# Substitutions in a nanobody directed at a HEAT repeat domain-containing protein

The target is a HEAT repeat domain-containing protein from Hyphomicrobiales.

Target sequence: MKQAGSAATQVELARRAHVTELFNRAAGQLGDGQLEVRLAAIYVLREIGRDFPDLADPVFELLQAHLRERRSRYEESEPPIDVRAIVETLRMRIAADEPSGEF

Starting nanobody, numbered sequentially along the chain: QVQLVESGGGSVQAGGSLRLSCVASGDISDLFLVGWFRQAPGKEREGVAALYINVGLTYYADSVKGRFTVSLDNAKNTVYLQMNSLKPEDTALYYCAATKSVRNTRRPQENYAYWGQGTQVTVSA

Co-folded model of the target and the binder:
Amino acid sequence: MKQAGSAATQVELARRAHVTELFNRAAGQLGDGQLEVRLAAIYVLREIGRDFPDLADPVFELLQAHLRERRSRYEESEPPIDVRAIVETLRMRIAADEPSGEF
Amino acid sequence: QVQLVESGGGSVQAGGSLRLSCVASGDISDLFLVGWFRQAPGKEREGVAALYINVGLTYYADSVKGRFTVSLDNAKNTVYLQMNSLKPEDTALYYCAATKSVRNTRRPQENYAYWGQGTQVTVSA
């Protein structure tokens, strides 16, 4: 019976390792030189944060840090599409946390 | 270390307007959320308005919606609360608060790590 508990633990550890690998890859792709790669990374991170609750805060923190860095290097009146996707993703998380606008 | 200093309070008759300012200084580049709170004599402190920096979201208590507007001037590191159509029940000590925390995006006052000393607003009937 302890062997069955150990097997279930191994499956969970493997799943966590896989999701962590996806997160790390997407995080690295946020800085890619190609817009399409950066956009894909943002949408992957959005999905990871929605599908894996214990990664929701790490995803939010990563995207906010990236947004802060991007805005400090650029002051155009209209932000690039990848910056807009980050803002949208952060807004979706905030709305999900406080759907009625309560204090 | 973050310091918040409110100003702009005062006395006004009902129907009047005031603009409160909250000047932030210190290690402020990573502030995430700024809020305005108020406490009337004998009452619990309550949230009034909130601004999520960099994503442009604002939230207001039902009692002030349509009358109060929160805004940010990044160049001056200042958050404003424009208060229009003031009522006697708006009389309170108004506080500016901020946080860098992203673990909880909720607006409750327990999430705010930095607080100003407050500025008094008094609205006469």

All structures and binding outcomes described here are computational predictions, and none has been measured experimentally.

## 1. D30N and N54L

Should D30N in CDR1 and N54L in CDR2 be made together, recognition of the target is predicted to improve. Binder Asp30 rests against target Arg68, whereas Asn30 only grazes it. Binder Asn54 makes little contact, but Leu54 lies against target Gln64, Leu67 and Arg68 and forms a backbone hydrogen bond to Arg71. The backbone of binder Leu31 also gains a hydrogen bond to target Arg68, while binder Leu57 leaves target Arg91.

Better nonpolar packing along this helix plausibly explains the gain, although neither substitution is tested alone. Both are carried forward, and this mutant becomes the template, the design on which further substitutions are made.

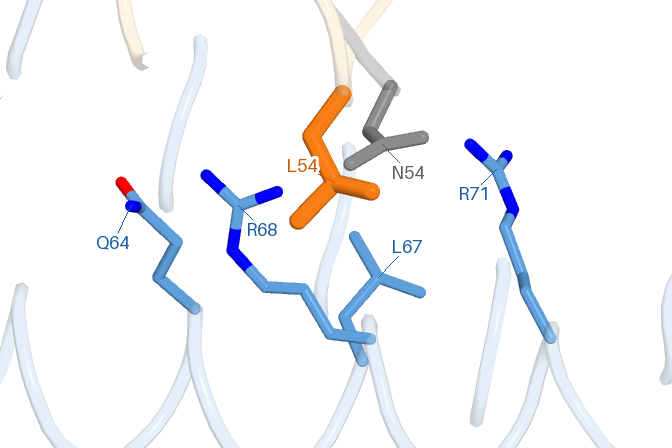
N54L beside target Gln64, Leu67, Arg68 and Arg71, with the old side chain in gray, the new one in orange and target residues in blue. In every panel, a dashed line is a polar contact in that particular model; a bond that most other predictions lack is treated as absent in the text.

## 2. T99K

Introducing T99K into CDR3 gives a decline in predicted binding. Neither threonine nor lysine makes a lasting contact with the target here, but binder Arg106 and Arg107 both lose their packing against target Glu98. The longer, charged side chain may therefore act indirectly, by disturbing the loop. The template keeps Thr99.

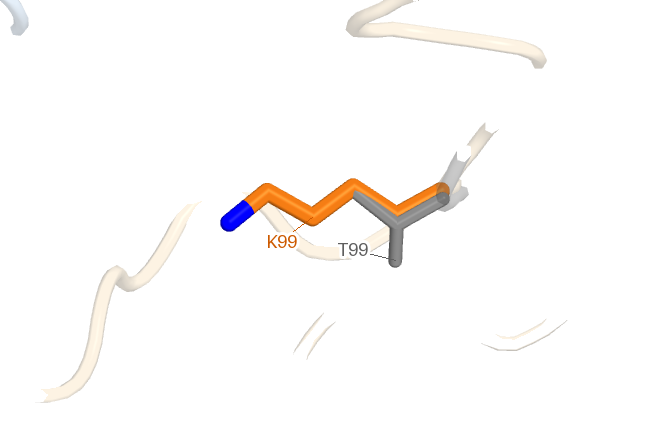
T99K, with no target residue near enough to be drawn.

## 3. Y59I

The Y59I mutant, altered in CDR2, is expected to lose affinity for the target. Binder Tyr59 only brushes target Ile94 and Phe103, whereas Ile59 settles against Phe103. An added hydrophobic contact would ordinarily seem useful, so the contacts do not explain the loss. Tyr59 is retained.

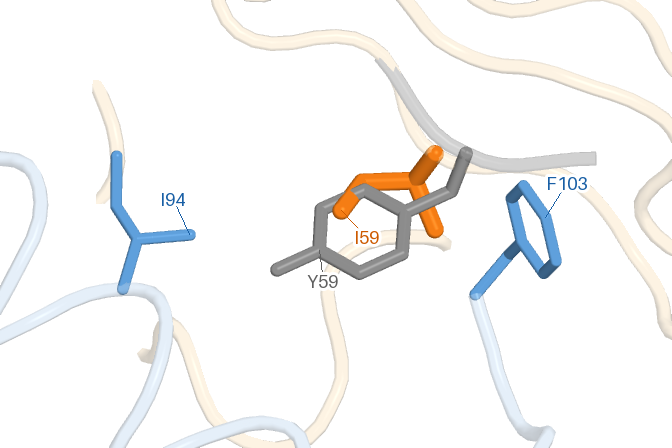
Y59I with target Ile94 and Phe103.

## 4. F32Q

As a variant of the template, F32Q is a weaker predicted binder. Phe32 in CDR1 spans target Phe60, Gln64 and Ile94, while Gln32 only skims target Gln64 and Arg68. Binder Ser29 also loses its backbone hydrogen bond to Arg68, though binder Arg106 gains a bond to the backbone of target Asp97. A polar amide appears to be poor cover for this largely hydrophobic patch, and the substitution is dropped.

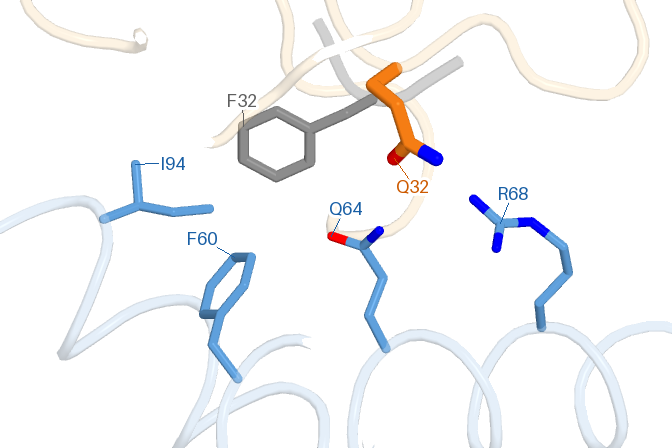
F32Q with target Phe60, Gln64, Arg68 and Ile94.

## 5. Y52K

Following Y52K in CDR2, the nanobody is predicted to bind far less tightly. Lys52 keeps the tyrosine's contact with target Ile94 and adds a salt bridge to target Glu98. However, the binder shifts on the target: its Phe32 leaves target Phe60, and its Val55 trades packing against target Val87 and Arg91 for Ile94. The new charge pair apparently cannot make up for the missing tyrosine and the rearranged packing. The template is unchanged.

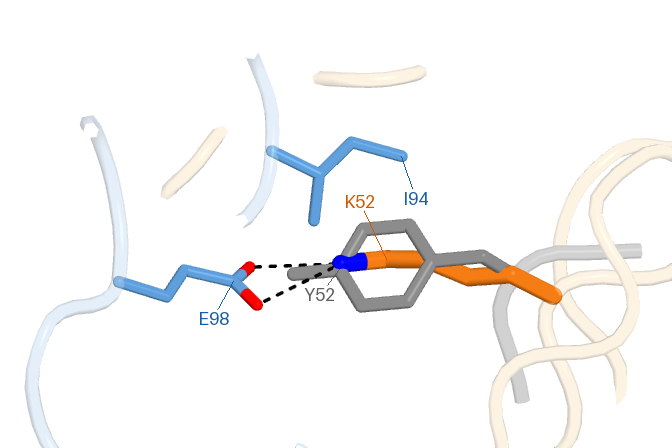
Y52K with target Ile94 and Glu98.

## 6. Y52H and R107K

With Y52H in CDR2 and R107K in CDR3, the modelled grip on the target is far looser than the template's. Binder His52 still meets target Ile94. Binder Arg107 lies against target Glu98 and Phe103 and donates a hydrogen bond to the backbone of Glu102, whereas Lys107 scarcely reaches Phe103.

Lysine preserves the charge but lacks the flat guanidinium group and its several donors. That may contribute, but the loss cannot be divided between the substitutions, and neither is kept.

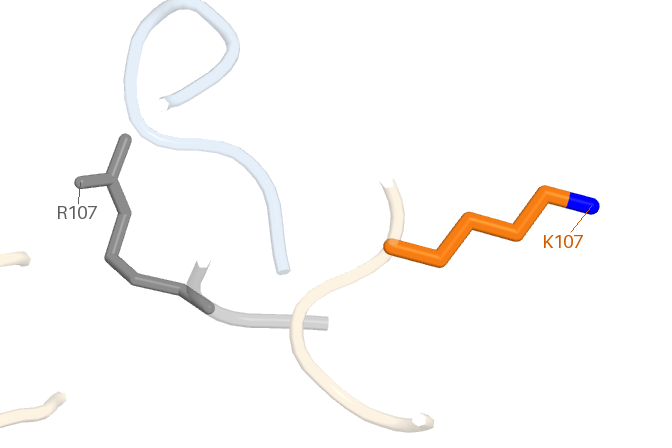
R107K, with the old binder superimposed on the new pose and no target residue near enough to be drawn.

## 7. L31R and F32I

Should L31R and F32I both be made in CDR1, predicted recognition continues essentially unaltered. Binder Arg31 loses the backbone hydrogen bond that Leu31 makes to target Arg68. Binder Ile32 holds on to target Phe60 but gives up Gln64 and Ile94. In CDR3, Val102 leaves target Phe60 and gains a backbone hydrogen bond to Gln64, and binder Arg103 meets target Glu61.

Comparison with F32Q suggests that hydrophobicity matters more than aromaticity at position 32, though the accompanying L31R leaves this uncertain. The pair is not carried forward.

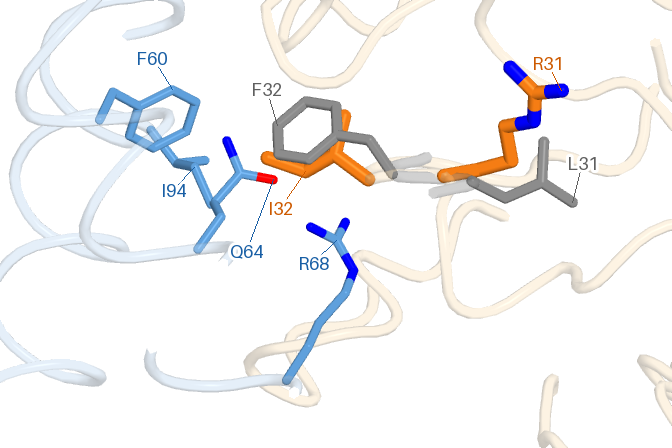
F32I and L31R with target Phe60, Gln64, Arg68 and Ile94.

## 8. T105K

Introducing T105K into CDR3 brings a decline in computed binding. Binder Thr105 sits against target Asp97 and forms a hydrogen bond with it. Lys105 finds no stable partner despite its complementary charge, and binder Arg106 and Arg107 lose their packing against target Glu98. The short hydroxyl-bearing side chain probably fits a spacing that lysine cannot match. Thr105 stays.

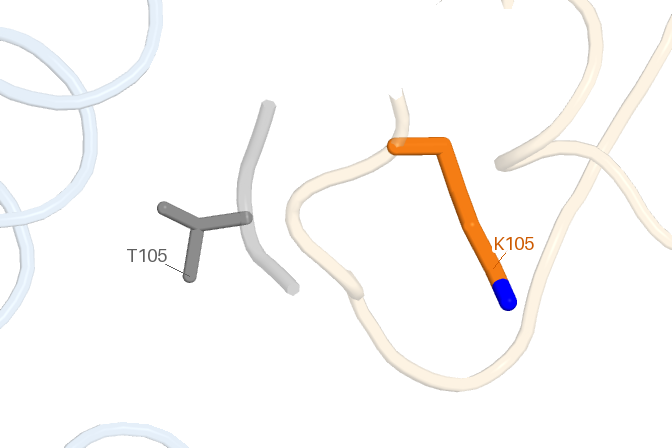
T105K, with the old binder overlaid on the new pose and no target residue close enough to show.

## 9. V55L

The V55L mutant, altered in CDR2, is predicted to lose affinity. Like valine, Leu55 contacts target Val87, Leu90 and Arg91 and makes a backbone hydrogen bond to Arg91. The losses lie elsewhere: binder Ser29 and Leu31 give up their backbone hydrogen bonds to target Arg68, and binder Leu54 leaves target Gln64. Although binder Leu57 and Tyr59 gain contacts, the extra bulk may ease the nanobody away from the helix bearing Arg68. Val55 is retained.

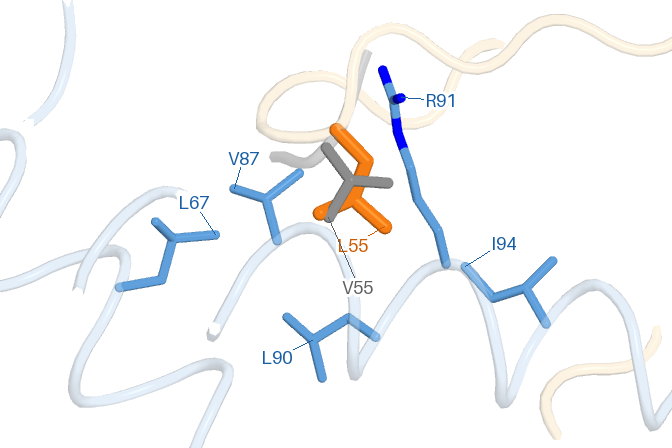
V55L with target Leu67, Val87, Leu90, Arg91 and Ile94.

## 10. L54V

As a variant of the template, L54V is predicted to be about equally effective. Val54 in CDR2 reproduces the leucine's contacts with target Gln64, Leu67 and Arg68, along with the backbone hydrogen bond to Arg71. Some surrounding contacts change, including loss of the salt bridge between binder Arg103 and target Asp57, without evident net cost. Either aliphatic side chain seems to suffice, and the template keeps Leu54.

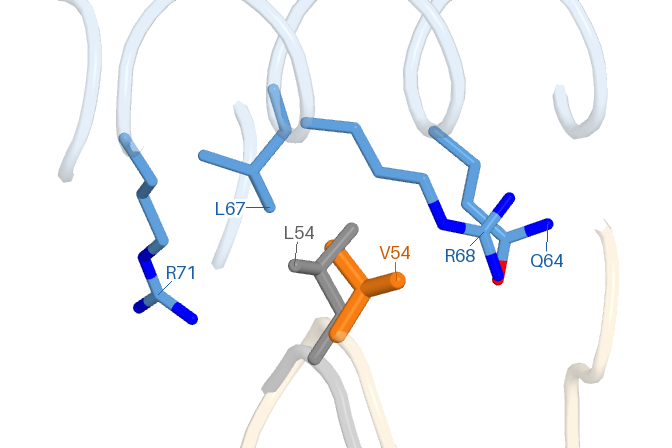
L54V with target Gln64, Leu67, Arg68 and Arg71.

## 11. G56F

Following G56F in CDR2, the nanobody is expected to bind about as tightly as the template. Binder Gly56 has only a glancing contact with target Arg91. Phe56 instead leans on target Arg71, and binder Thr105 gains contact with target Ile94. There appears to be room for a ring, but the added packing brings no clear benefit, and the substitution is not adopted.

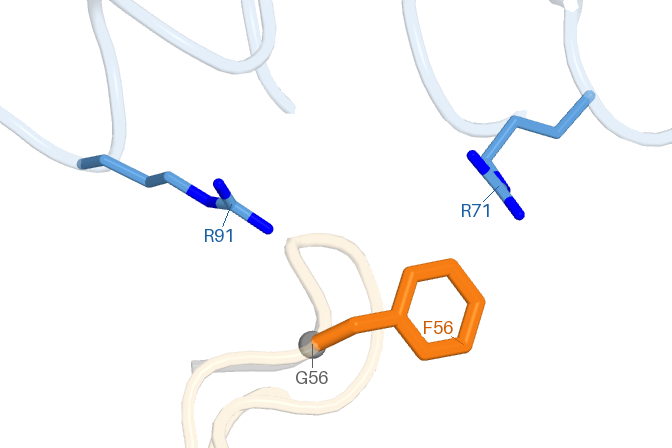
G56F with target Arg71 and Arg91.

## 12. R106K

The R106K mutant's predicted grip on the target is looser than before. Arg106 in CDR3 lies along target Glu98 and forms a salt bridge with it, whereas Lys106 makes no persistent contact. Neighboring binder Arg107 also loses its packing against Glu98. Positive charge alone seems insufficient, and arginine's reach and hydrogen-bonding geometry probably matter. The template keeps Arg106.

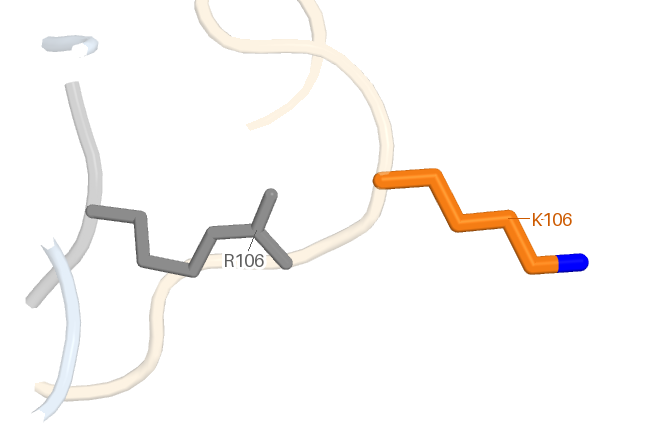
R106K, with the old binder superimposed on the new pose and no target residue close enough to show.

## 13. Y59V

Should Y59V be made in CDR2, recognition is predicted to deteriorate. Like isoleucine, Val59 replaces the tyrosine's marginal contacts with packing against target Phe103, which binder Pro108 and Tyr112 now also meet. Meanwhile, binder Arg103 loses its salt bridge to target Asp57, and binder Arg106 its packing against target Glu98.

These losses are absent from Y59I, so they cannot explain both results. Beta-branched side chains may simply support the local binder structure less well than tyrosine, which is retained.

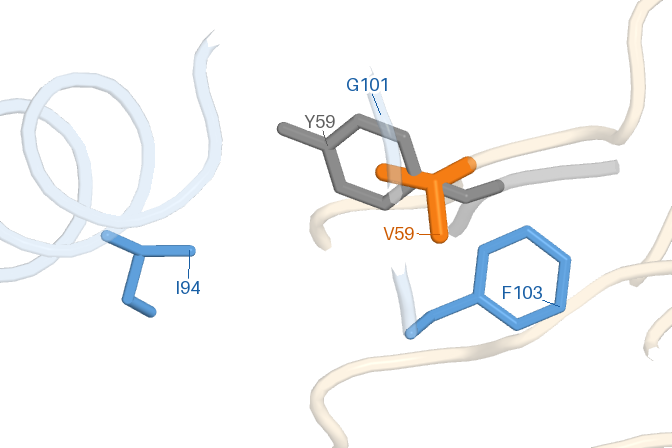
Y59V with target Ile94, Gly101 and Phe103.

## 14. Y52W and L57Q

Introducing Y52W and L57Q together into CDR2 produces a decline in modelled binding. Binder Trp52 extends beyond target Ile94 to Val87, Leu90 and Arg91. Binder Gln57 exchanges the leucine's contact with Ile94 for a hydrogen bond to Arg91.

The nanobody also moves, losing the backbone hydrogen bonds from its Leu31 and Leu54 to target Arg68 and Arg71, respectively. The large indole may compete for the surface used by binder Val55, which leaves target Val87, but neither substitution is isolated. Both are discarded.

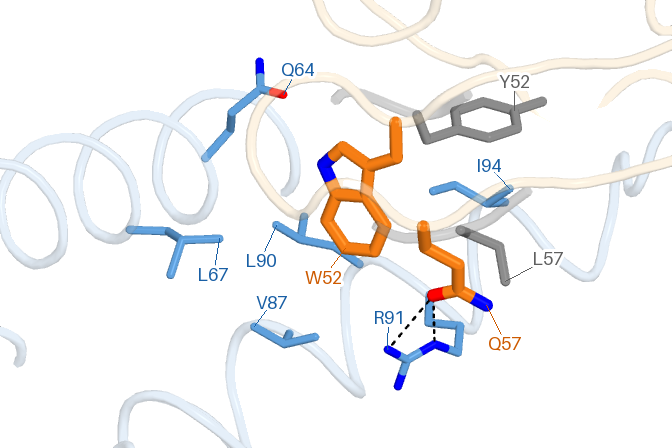
Y52W and L57Q with target Gln64, Leu67, Val87, Leu90, Arg91 and Ile94.

## 15. S29L

The S29L mutant, altered in CDR1, is predicted to gain affinity. Binder Ser29 makes a backbone hydrogen bond to target Arg68, whereas Leu29 rests against target Arg71. The bond from binder Leu31 to Arg68 disappears too, as does the salt bridge from binder Arg103 to target Asp57.

Arginine offers a long aliphatic stem as well as a charge, and covering it with leucine may outweigh these polar losses. This mutant becomes the template.

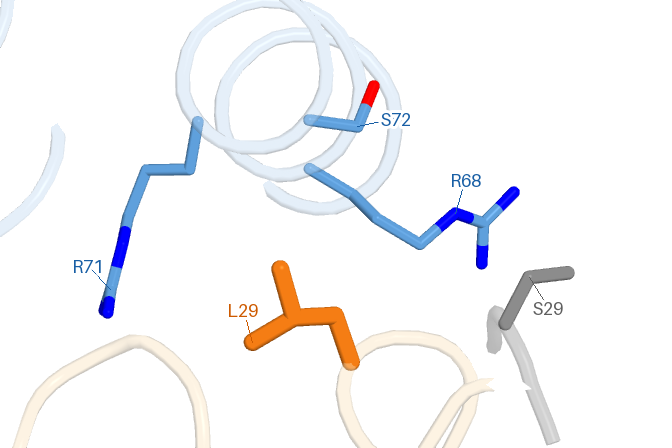
S29L with target Arg68, Arg71 and Ser72, the old binder overlaid on the new pose.

## 16. Q109P

As a variant of the new template, Q109P is a stronger predicted binder. Neither Gln109 nor Pro109 in CDR3 has a stable contact with the target, and the only contact gained is between binder Tyr59 and target Gly101. Proline restricts the backbone and may help hold the loop carrying binder Arg106 and Arg107 in a suitable shape, though the contacts do not establish this. The substitution joins the template.

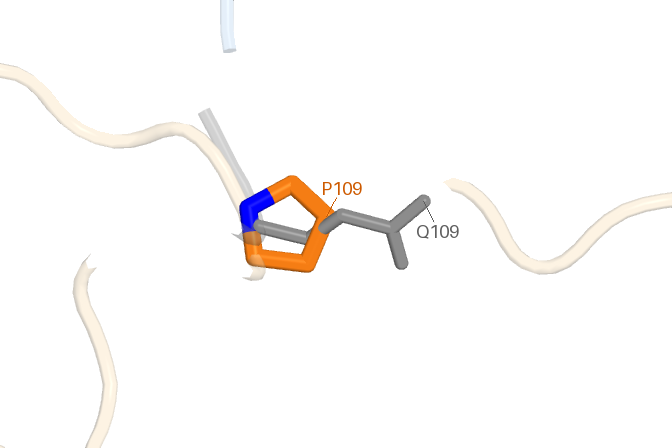
Q109P, with no target residue near enough to be drawn.

## 17. Y52F

Following Y52F in CDR2, the nanobody is predicted to bind far less tightly. Phe52 contacts target Ile94 just as tyrosine does. Elsewhere, binder Leu54, Leu57 and Tyr59 lose their packing against target Arg71, Arg91 and Gly101, respectively, although Tyr59 now meets target Glu98 and binder Arg103 regains its salt bridge to target Asp57.

Only a hydroxyl group is removed, and it has no identified hydrogen-bond partner on the target. It may instead help organize the binder's loops, a role consistent with the losses in every other mutant lacking Tyr52. The tyrosine stays.

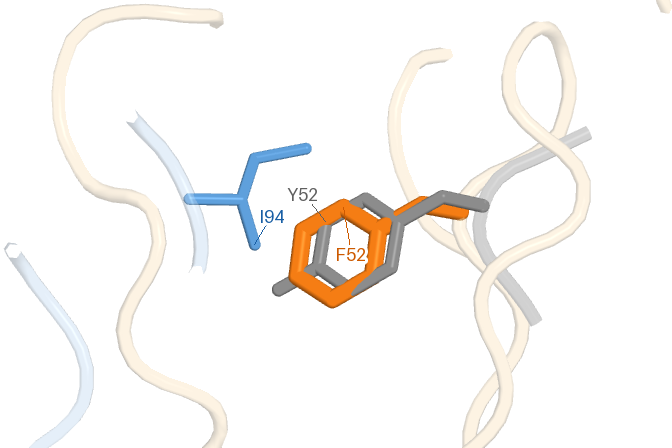
Y52F with target Ile94.

## Final design and the preferences of the target

The best design is mutant 16, which carries S29L, D30N, N54L and Q109P. It is predicted to bind far better than the starting nanobody, and its interface is modelled with confidence.

Final sequence: QVQLVESGGGSVQAGGSLRLSCVASGDILNLFLVGWFRQAPGKEREGVAALYILVGLTYYADSVKGRFTVSLDNAKNTVYLQMNSLKPEDTALYYCAATKSVRNTRRPPENYAYWGQGTQVTVSA

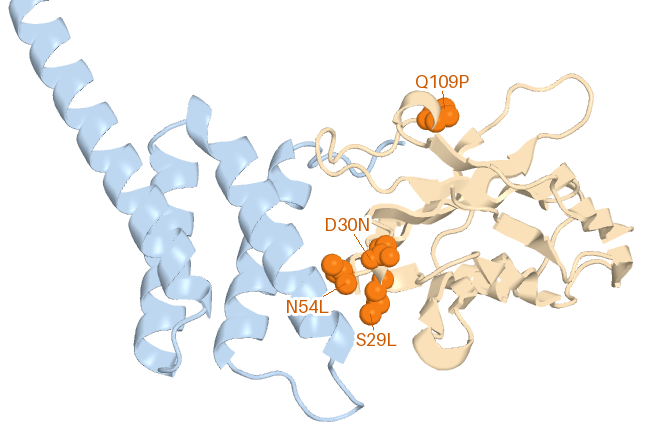
The whole final complex, with the target in pale blue, the binder in pale orange and side chains that differ from the start as orange spheres.

Along the target helices, the predictions favor hydrophobic side chains of suitable size. In CDR1, Leu29 covers target Arg71, and Phe32 covers target Phe60, Gln64 and Ile94; isoleucine is tolerated at 32, at least alongside L31R. In CDR2, leucine or valine at 54 suits the surface around target Leu67 and Arg68, while Val55 and Leu57 together cover target Val87, Leu90, Arg91 and Ile94. Binder position 52 strongly favors tyrosine, even over phenylalanine.

Toward the target's C terminus, the predictions favor precise polar contacts from CDR3: Thr105 for target Asp97, and arginines at 106 and 107 for target Glu98, with Arg107 also reaching target Glu102 and Phe103. Binder Ala50 and Val102 add packing but are untested. Proline at 109 and tyrosine at 59 are favored despite little or no direct contact.

The predictions disfavor lysine at binder positions 52, 99, 105 and 106, and possibly 107, as well as glutamine at 32, the bulkier leucine at 55, and isoleucine or valine at 59. An added contact or salt bridge is not in itself a sign of better predicted binding, particularly when it displaces existing packing.